# Shaping an antibody Fv against an OsmC family peroxiredoxin

The target is an OsmC family peroxiredoxin from Pseudomonadota: MRLIASASVTSTPFNYTHRVETAGFELLSDEPPSSGGQNAGPAPYDYLLASLGACTAITLRMYAEKKGWHIGELQISLTLSKDQEGRAWIERSISTDALLDDTQWARLLEIADKSPVTRTLLKGANISTSRAAPENV

The starting Fv, with heavy and light chains each numbered sequentially: VH: QVQLQESGAGLVKPSETLSLTCGVAGGITDDDIWSWIRQPPGKGLEWIGEISELGKTNYNPSLKSRVTISVDTSKSQFSLKLSSVTAADTAVYYCARANDRISVYGAPDYWGQGTLVTVSS VL: DIQMTQSPSILSASVGDRVTITCRASQSLDSSLAWYQQKPGKAPTLVIYDASKLQSGVPSRFSGTESGTEFTLTISSLQPDDFATYYCQQSNFFSSTFGQGTKLEIK

The predicted pose of the binder on its target:
């Protein structure tokens, strides 16, 4: 088993603002006022969509660099919705200011579906939960 | 059907440049990435580098300073130059196609028959 | 840089045996893994791509699996035509690395 990434989340005195540390970056997570938060940072599902969007854009950029394609400035727009059965639906919309032909667009859409975070979300993950060992020693 | 044939001098003197050409029957298309791989006698495979139909290259970092790969789509050819050769560069050299639909990262699915290049004084 | 460890270096087996060859790769994101068969004096041929997908024309006794950074090639019932050297290859967008090879020999 190989470690790919890590994150830590630490409470603040203010509900529901939390400090997030990952890859040497410090971020905030919270909830909107309608959910009782302070809106001091993105909510958890916002981070999920941001991760998927970033993975999509980076993967498309790397593929284009490999091919020598000029794909311009990418924009990835995402929404998450739930249906009446509680199933999650993500809409992912990709655009660029570059003029690409239909063959190039078809390949970019195929590559987006093969991006690592996309594949992880489609497959699902094993989550193991435990109490951390005491840190007083 | 894509068919690949390596050609070039089979004997190269130390410190000189190894130069090979791969002829591509069926033509060079944007569906594919074109690669050079080598195999020293009795040893394993070593990826040298690749080129797209638009001329974008990626090279093995250990060889990068000595490698040039080029493509000429009008002649349906791509080529390898390896400078400053030594006896360690003696190998069978293969050209190959990596079909973009099989793997977007490049996985050769058609290989030439290979050509032995010997580096000797 | 992609680092690959392929094992075993030599595998002796008999016709009808089930054999397994392993590659451990340093990178599992934004990459793919392929398996090749090479007979003496011949170019390699693609057997498995994308870790587990069988190349067209390859017998169904060949299979590939992936678990984390560990990849396996399995031949379920070894045939005489299967004695060869096998290589794994891991590729990312910008580079590629072959394993050192496994020679599959008749016992």
């Amino acid at each position: 088993m190989r470690l790919i990434a890590s994150a830590s989340v630490t409470s603040t005195p203010f509900n529901y603002t939390h400090r997030v540390e990952t890859a040497g970056f410090e971020l905030l997570s919270d909830e909107p006022p309608s959910s009782g938060g302070q809106n001091a940072g993105p909510a958890p599902y916002d981070y999920l969509l941001a991760s998927l969007g970033a993975c999509t854009a980076i993967t498309l950029r790397m593929y284009a660099e490999k091919k020598g394609w000029h794909i311009g400035e990418l924009q990835i727009s995402l929404t998450l919705s739930k249906d009446q059965e509680g199933r999650a639906w993500i809409e992912r919309s990709i655009s660029t200011d570059a003029l690409l032909d239909d063959t190039q667009w078809a390949r970019l859409l195929e590559i987006a579906d093969k991006s690592p975070v996309t594949r992880t979300l489609l497959k699902g993950a094993n989550i193991s939960t435990s109490r951390a060992a005491p840190e007083n020693v | 059907q894509v068919q690949l044939q390596e050609s070039g001098a089979g004997l190269v003197k130390p410190s000189e440049t190894l130069s090979l050409t791969c002829g591509v029957a069926g033509g060079i298309t944007d569906d594919d990435i074109w690669s050079w791989i080598r195999q020293p006698p009795g040893k394993g495979l070593e990826w040298i580098g690749e080129i797209s139909e638009l001329g974008k290259t990626n090279y093995n970092p250990s060889l990068k300073s000595r490698v040039t790969i080029s493509v000429d789509t009008s002649k349906s050819q791509f080529s390898l130059k390896l400078s400053s050769v030594t006896a360690a560069d003696t190998a069978v050299y293969y050209c190959a196609r990596a079909n973009d639909r099989i793997s977007v990262y490049g996985a050769p699915d058609y290989w030439g028959q290979g050509t032995l290049v010997t580096v000797s004084s | 840089d992609i680092q690959m460890t392929q094992s075993p270096s030599i595998l002796s087996a008999s016709v009808g045996d089930r054999v397994t060859i392993t590659c451990r790769a340093s990178q599992s994101l934004d990459s793919s893994l392929a398996w090749y068969q090479q007979k003496p004096g011949k170019a390699p041929t693609l057997v498995i791509y994308d870790a587990s997908k069988l190349q067209s024309g390859v017998p169904s006794r060949f299979s590939g699996t992936e678990s984390g950074t560990e990849f396996t090639l399995t031949i379920s019932s070894l045939q005489p035509d299967d004695f060869a050297t096998y290589y794994c290859q891991q590729s990312n967008f910008f580079s590629s690395t072959f394993g050192q090879g496994t020679k599959l020999e008749i016992k």

Every structure here is predicted, and every verdict on binding is computed from those structures rather than measured.

## The light-chain loops and heavy CDR1

Q: Light S28 grazes target R2 and I4, while light F93 rests against target T59, M62, Y63 and K66, with a backbone hydrogen bond to K66. True or false: light S28E with light F93L would boost predicted affinity?

A: False; predicted affinity goes down, and the starting Fv remains the working design. The variant has no reliable modelled pose, so contacts cannot explain the drop or assign it to either substitution.

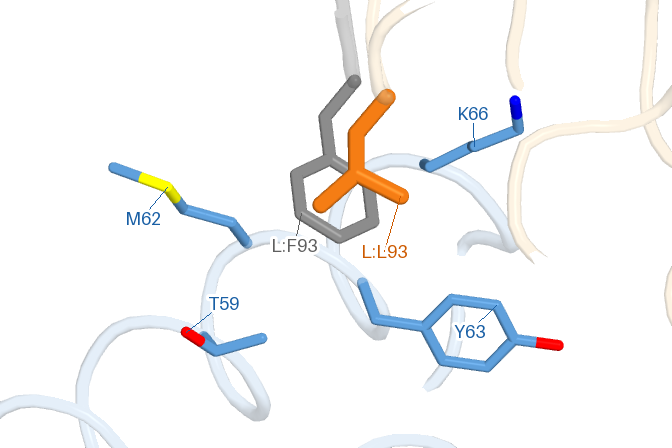
Light F93L beside target T59, M62, Y63 and K66, with the old side chain gray, the new one orange and target residues blue. Each close-up shows one of several predicted models, with close polar atoms joined by dashes; the text goes by what most predictions agree on, which may be fewer bonds.

Q: Heavy D30 makes a backbone hydrogen bond to target K67, and light F93 lies along the target helix from T59 to K66. Plainly, does heavy D30W with light F93D help or harm binding?

A: It harms predicted binding, and the pair is dropped. No convincing complex emerges. A charge on this partly nonpolar helix face may be costly, but the tryptophan could also be responsible.

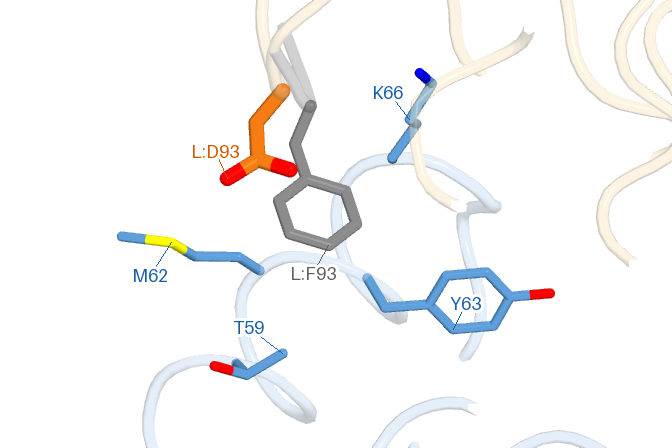
Light F93D with target T59, M62, Y63 and K66.

Q: Light D30, in CDR1, sits against target P116. If light D30Y is made, would you call the result a stronger or weaker binder?

A: Stronger, by prediction, and it becomes the working design. The tyrosine keeps target P116 and reaches I58, T59 and M62, a largely hydrophobic patch that probably suits an aromatic ring better than a carboxylate. Other contacts shift too, with heavy E53 gaining a hydrogen bond to target W69.

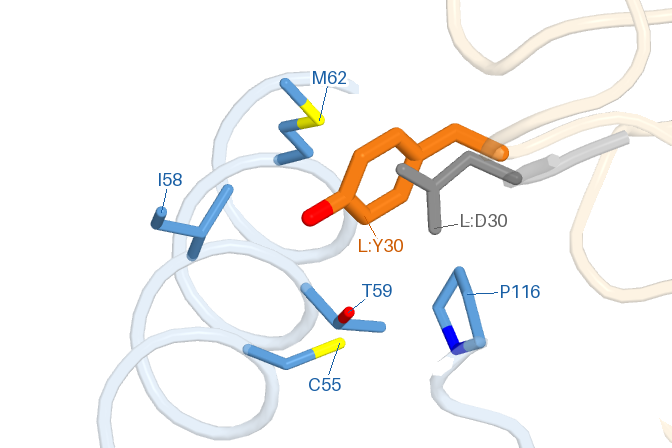
Light D30Y among target C55, I58, T59, M62 and P116.

## Heavy CDR3 and its neighbours

Q: Heavy V104 leans on target I111. Can heavy V104G be regarded as beneficial for engaging the target?

A: No, it is predicted to be inconsequential, and valine stays. Glycine only brushes target Y63, K66, I111 and K114, while heavy D30 picks up target T103 and light F93 picks up target T59. Either the valine contributes little or these gains offset its loss.

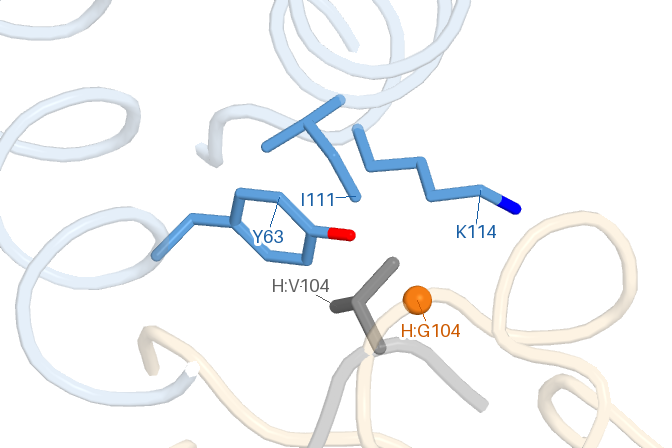
Heavy V104G near target Y63, I111 and K114.

Q: Heavy D100 touches target Y63 and R107, hydrogen-bonds to Y63 and forms a salt bridge with K67. Could you advise whether heavy D100W weakens or strengthens the grip?

A: It strengthens the modelled grip and is carried forward. Tryptophan lies against target R107, E110 and K114, where its broad ring plausibly covers the nonpolar stems of these charged side chains. Heavy D30 also gains a salt bridge to target R107, and heavy R101 no longer crowds that arginine with a like charge.

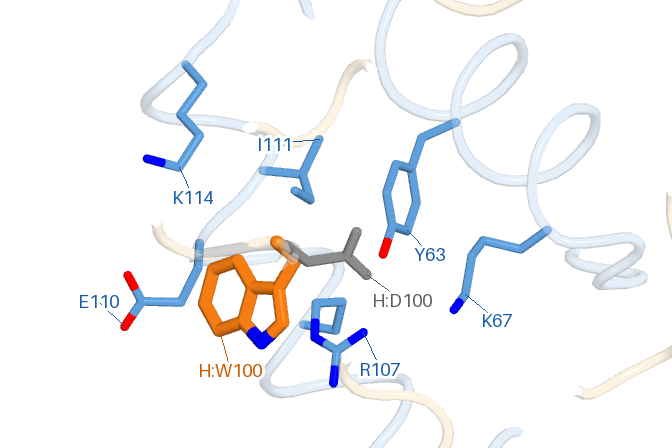
Heavy D100W with target Y63, K67, R107, E110, I111 and K114.

Q: Heavy I33, in CDR1, contacts target K66, and heavy V104 now meets target Y63, I111 and K114. Is binding gained or reduced with heavy I33Q plus heavy V104Q?

A: Gained, in the prediction, and both join the working design. Each glutamine keeps its predecessor's packing, and heavy Q33 adds a hydrogen bond to target K67. Target K114 trades its contact with heavy W100 for a backbone hydrogen bond with heavy R101. The added polar bonds may explain the gain, but neither substitution can be credited alone.

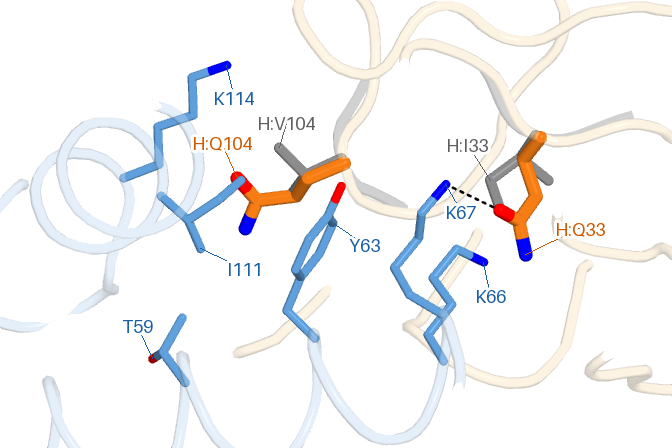
Heavy V104Q and I33Q with target T59, Y63, K66, K67, I111 and K114.

## Along the target helix bearing K66 and K67

Q: Heavy E53, in CDR2, forms a salt bridge with target K67 and a hydrogen bond with target W69. True or false: heavy E53P would boost affinity?

A: False; computed affinity falls sharply, so glutamate stays. Proline makes no lasting contact, and heavy D30 loses its bonds to target K67 and R107. Removing the charge and constraining the backbone probably disturb the neighbouring loop's fit as well.

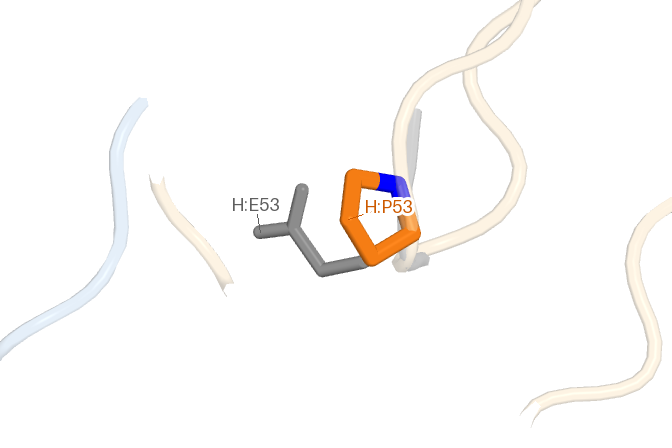
Heavy E53P, with the old binder laid onto the new pose and no target residue close enough to draw.

Q: Light F93, in CDR3, covers target T59, M62, Y63 and K66, with a backbone hydrogen bond to K66. Put plainly, does light F93V help or harm binding?

A: It greatly harms predicted binding and is discarded. Valine reaches only target M62 and K66, and the backbone bond passes to light N92. Heavy Q33 and E53 also lose hydrogen bonds. A short, branched side chain seems unable to span the surface that the ring covers.

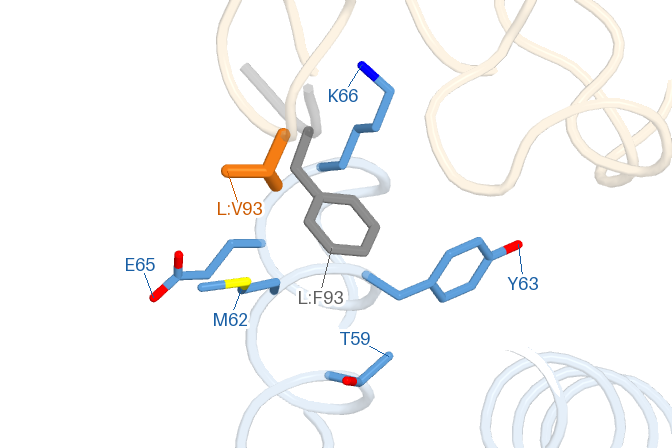
Light F93V against target T59, M62, Y63, E65 and K66.

Q: Heavy K56, in CDR2, touches target K67 and G68, and light Y30 covers target I58, T59, M62 and P116. Would heavy K56Y with light Y30N make a stronger or weaker binder?

A: A much weaker one, by prediction, and neither is kept. The variant cannot be placed on the target with confidence. Losing the light-chain ring is a plausible cause, though its effect cannot be separated from that of heavy K56Y.

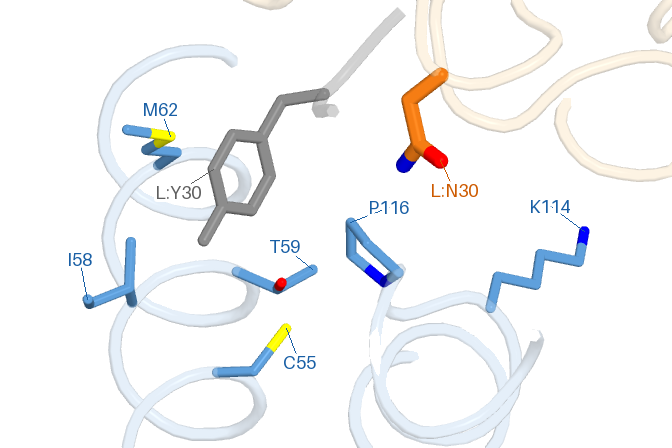
Light Y30N, laid onto the earlier design's pose, near target I58, T59, M62 and P116.

Q: Heavy E50, in CDR2, forms a salt bridge with target K66. Can heavy E50G be considered beneficial for engagement?

A: No, it is predicted to be highly detrimental, and glutamate is retained. There is no dependable pose to inspect, but target K66 is surrounded by binder residues in the working design and probably needs a countercharge there.

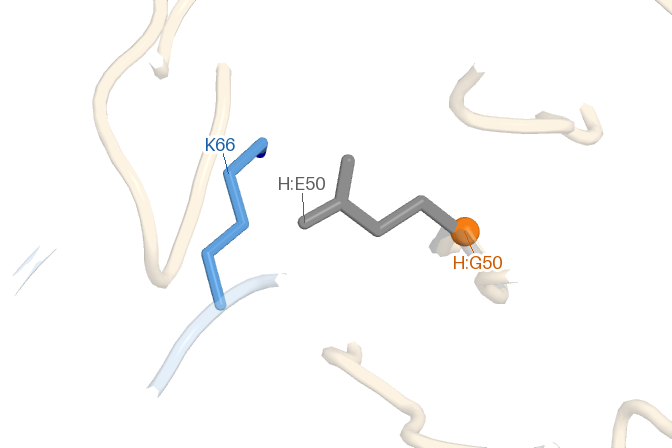
Heavy E50G, laid onto the earlier design's pose, beside target K66.

## The heavy-chain loops around target R107, K66 and K67

Q: Heavy D31, in CDR1, makes a salt bridge with target R107. Could you tell me whether heavy D31G weakens or strengthens the binder's hold?

A: It weakens the predicted hold and is set aside. Glycine makes a backbone hydrogen bond to target K67, but the salt bridge goes, and heavy D30, E53 and W100 each give up some contact. The aspartate likely helps position this region against the target.

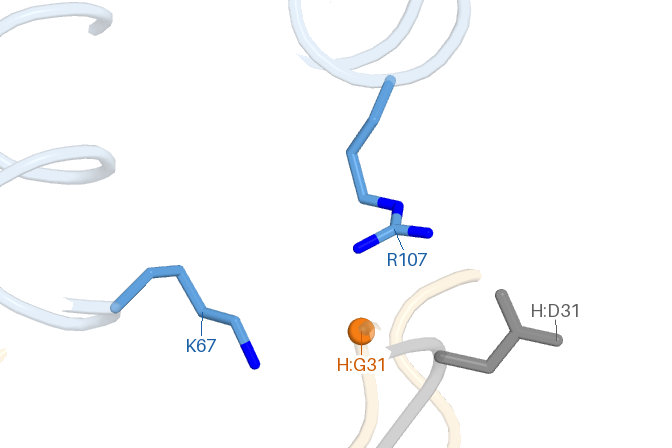
Heavy D31G with target K67 and R107.

Q: Heavy D30 has backbone hydrogen bonds to target K67 and R107, plus a salt bridge to R107. Is binding gained or reduced with heavy D30L?

A: Reduced, as modelled, so aspartate stays. Leucine preserves the backbone bonds and touches target T103, while heavy L54 meets target W69. The new packing apparently does not repay the lost charge pairing.

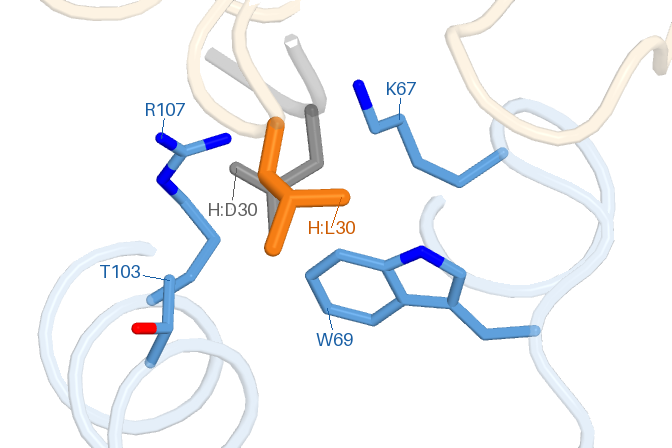
Heavy D30L near target K67, W69, T103 and R107.

Q: Heavy W100 now rests on target R107, E110 and I111. True or false: heavy W100H would raise affinity?

A: False; expected affinity goes down, and tryptophan remains. Histidine hydrogen-bonds to target R107 and E110 but packs only against R107, and light L29 slips off target I4. Broad nonpolar coverage appears to matter more here than extra hydrogen bonds.

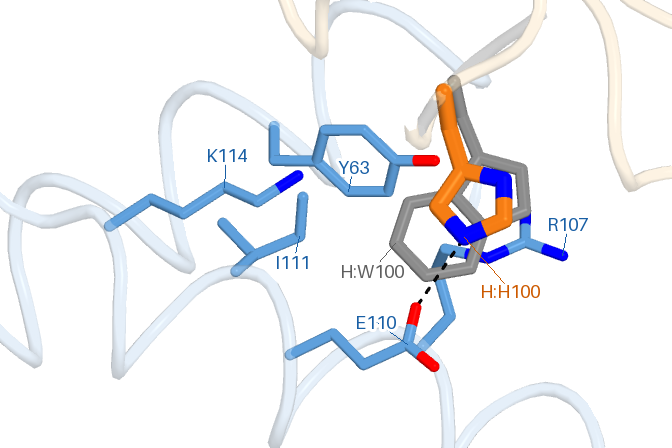
Heavy W100H with target Y63, R107, E110, I111 and K114.

Q: Starting from that same tryptophan against target R107, E110 and I111, does heavy W100R help or harm binding?

A: It severely harms predicted binding and is rejected. No trustworthy pose is found. Although arginine might pair with target E110, it gives up the ring and may be repelled by target K67, R107 and K114.

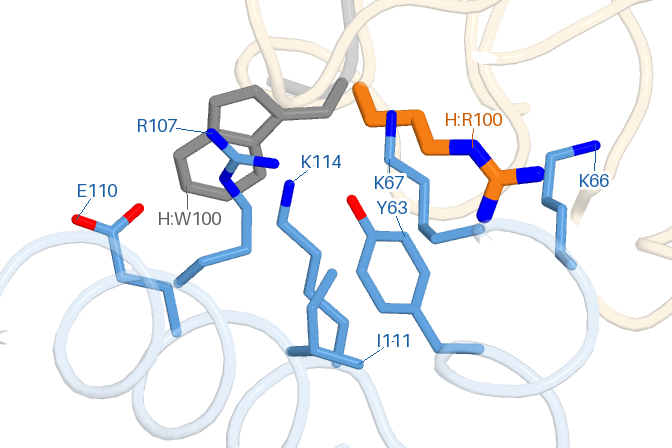
Heavy W100R, laid onto the earlier design's pose, among target Y63, K66, K67, R107, E110, I111 and K114.

Q: Heavy W100 contacts target R107, E110 and I111, while light Y30 contacts target I58, T59, M62 and P116. If heavy W100D and light Y30H are made together, is the binder stronger or weaker?

A: Far weaker, by prediction, and the working design stands. Aspartate returns to target Y63 and K67, heavy D30 loses its bonds to target R107, and heavy R101 again sits close to that like charge. Histidine hydrogen-bonds to target T59 and keeps M62 and P116 but misses I58. Both sites lose hydrophobic contact, so both may contribute.

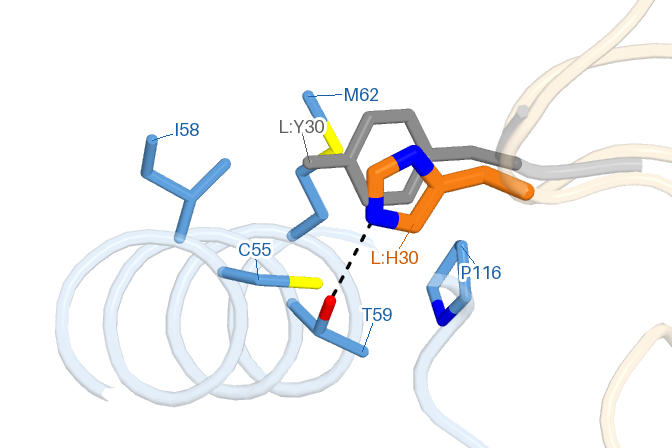
Light Y30H among target C55, I58, T59, M62 and P116.

Q: Heavy N58, in CDR2, only skims target K66. Can heavy N58D be regarded as beneficial for engaging the target?

A: No, the computed effect is strongly detrimental, and asparagine stays. An acid near a lysine might look attractive, yet the variant has no well-defined pose. The faint original contact does not explain so large a loss.

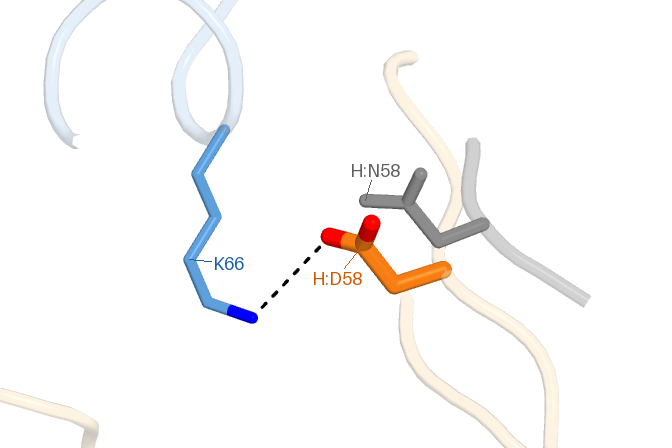
Heavy N58D beside target K66.

Q: Heavy D30 pairs with the charge of target R107 and has backbone hydrogen bonds to target K67 and R107. Could you advise whether heavy D30W, on its own, weakens or strengthens the grip?

A: It weakens the modelled grip and is not adopted. Tryptophan spreads over target W69, T103 and R107 and keeps the bond to K67, but the salt bridge disappears, as does the bond from heavy R101 to target K114. As with leucine, added surface seems a poor exchange for the charge.

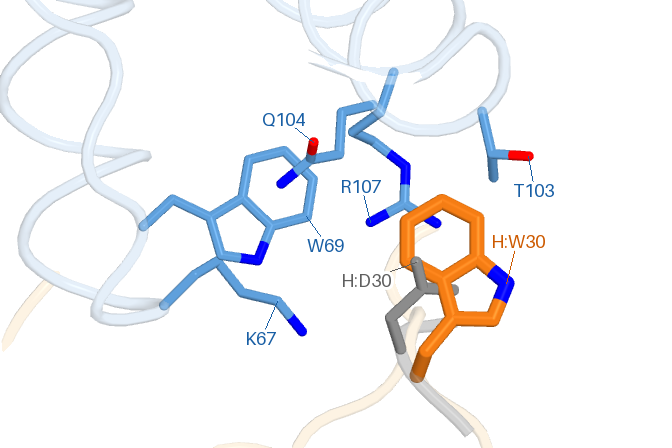
Heavy D30W with target K67, W69, T103, Q104 and R107.

## The interface as a whole

The best design carries light D30Y and heavy I33Q, D100W and V104Q. It is predicted to bind far better than the starting Fv, with moderate confidence in the modelled interface.

Its sequence is: VH: QVQLQESGAGLVKPSETLSLTCGVAGGITDDDQWSWIRQPPGKGLEWIGEISELGKTNYNPSLKSRVTISVDTSKSQFSLKLSSVTAADTAVYYCARANWRISQYGAPDYWGQGTLVTVSS VL: DIQMTQSPSILSASVGDRVTITCRASQSLYSSLAWYQQKPGKAPTLVIYDASKLQSGVPSRFSGTESGTEFTLTISSLQPDDFATYYCQQSNFFSSTFGQGTKLEIK

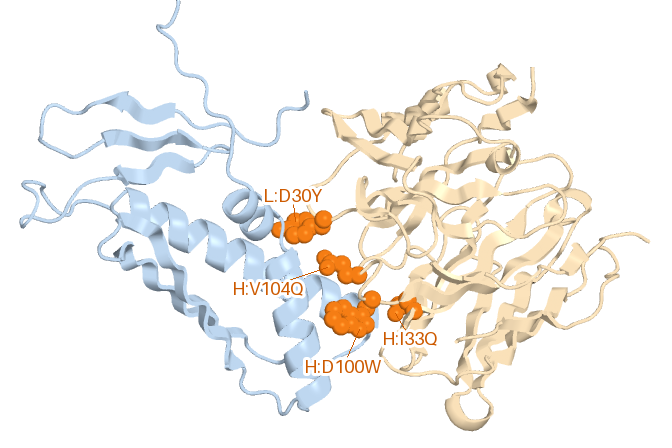
The whole final complex, with the target pale blue, the binder pale orange and side chains that differ from the start as orange spheres.

Q: What does this target want from a binder?

A: The predictions favor large aromatic side chains on its helices: light Y30 over target I58, T59, M62 and P116, light F93 over target T59, M62, Y63 and K66, and heavy W100 over target R107, E110 and I111. They also favor well-placed acids opposite its basic residues, with heavy E50 at target K66, heavy E53 at target K67, and heavy D30 and D31 at target R107. Glutamines at heavy 33 and 104 are favored as a pair, though position 104 tolerates glycine in an earlier design.

The predictions argue against shrinking those rings, putting a positive charge at heavy 100, or exchanging the salt-bridging acids for glycine, proline or hydrophobic bulk. Negative charge is not favored everywhere, however: aspartate fares worse than tyrosine at light 30, tryptophan at heavy 100 and asparagine at heavy 58.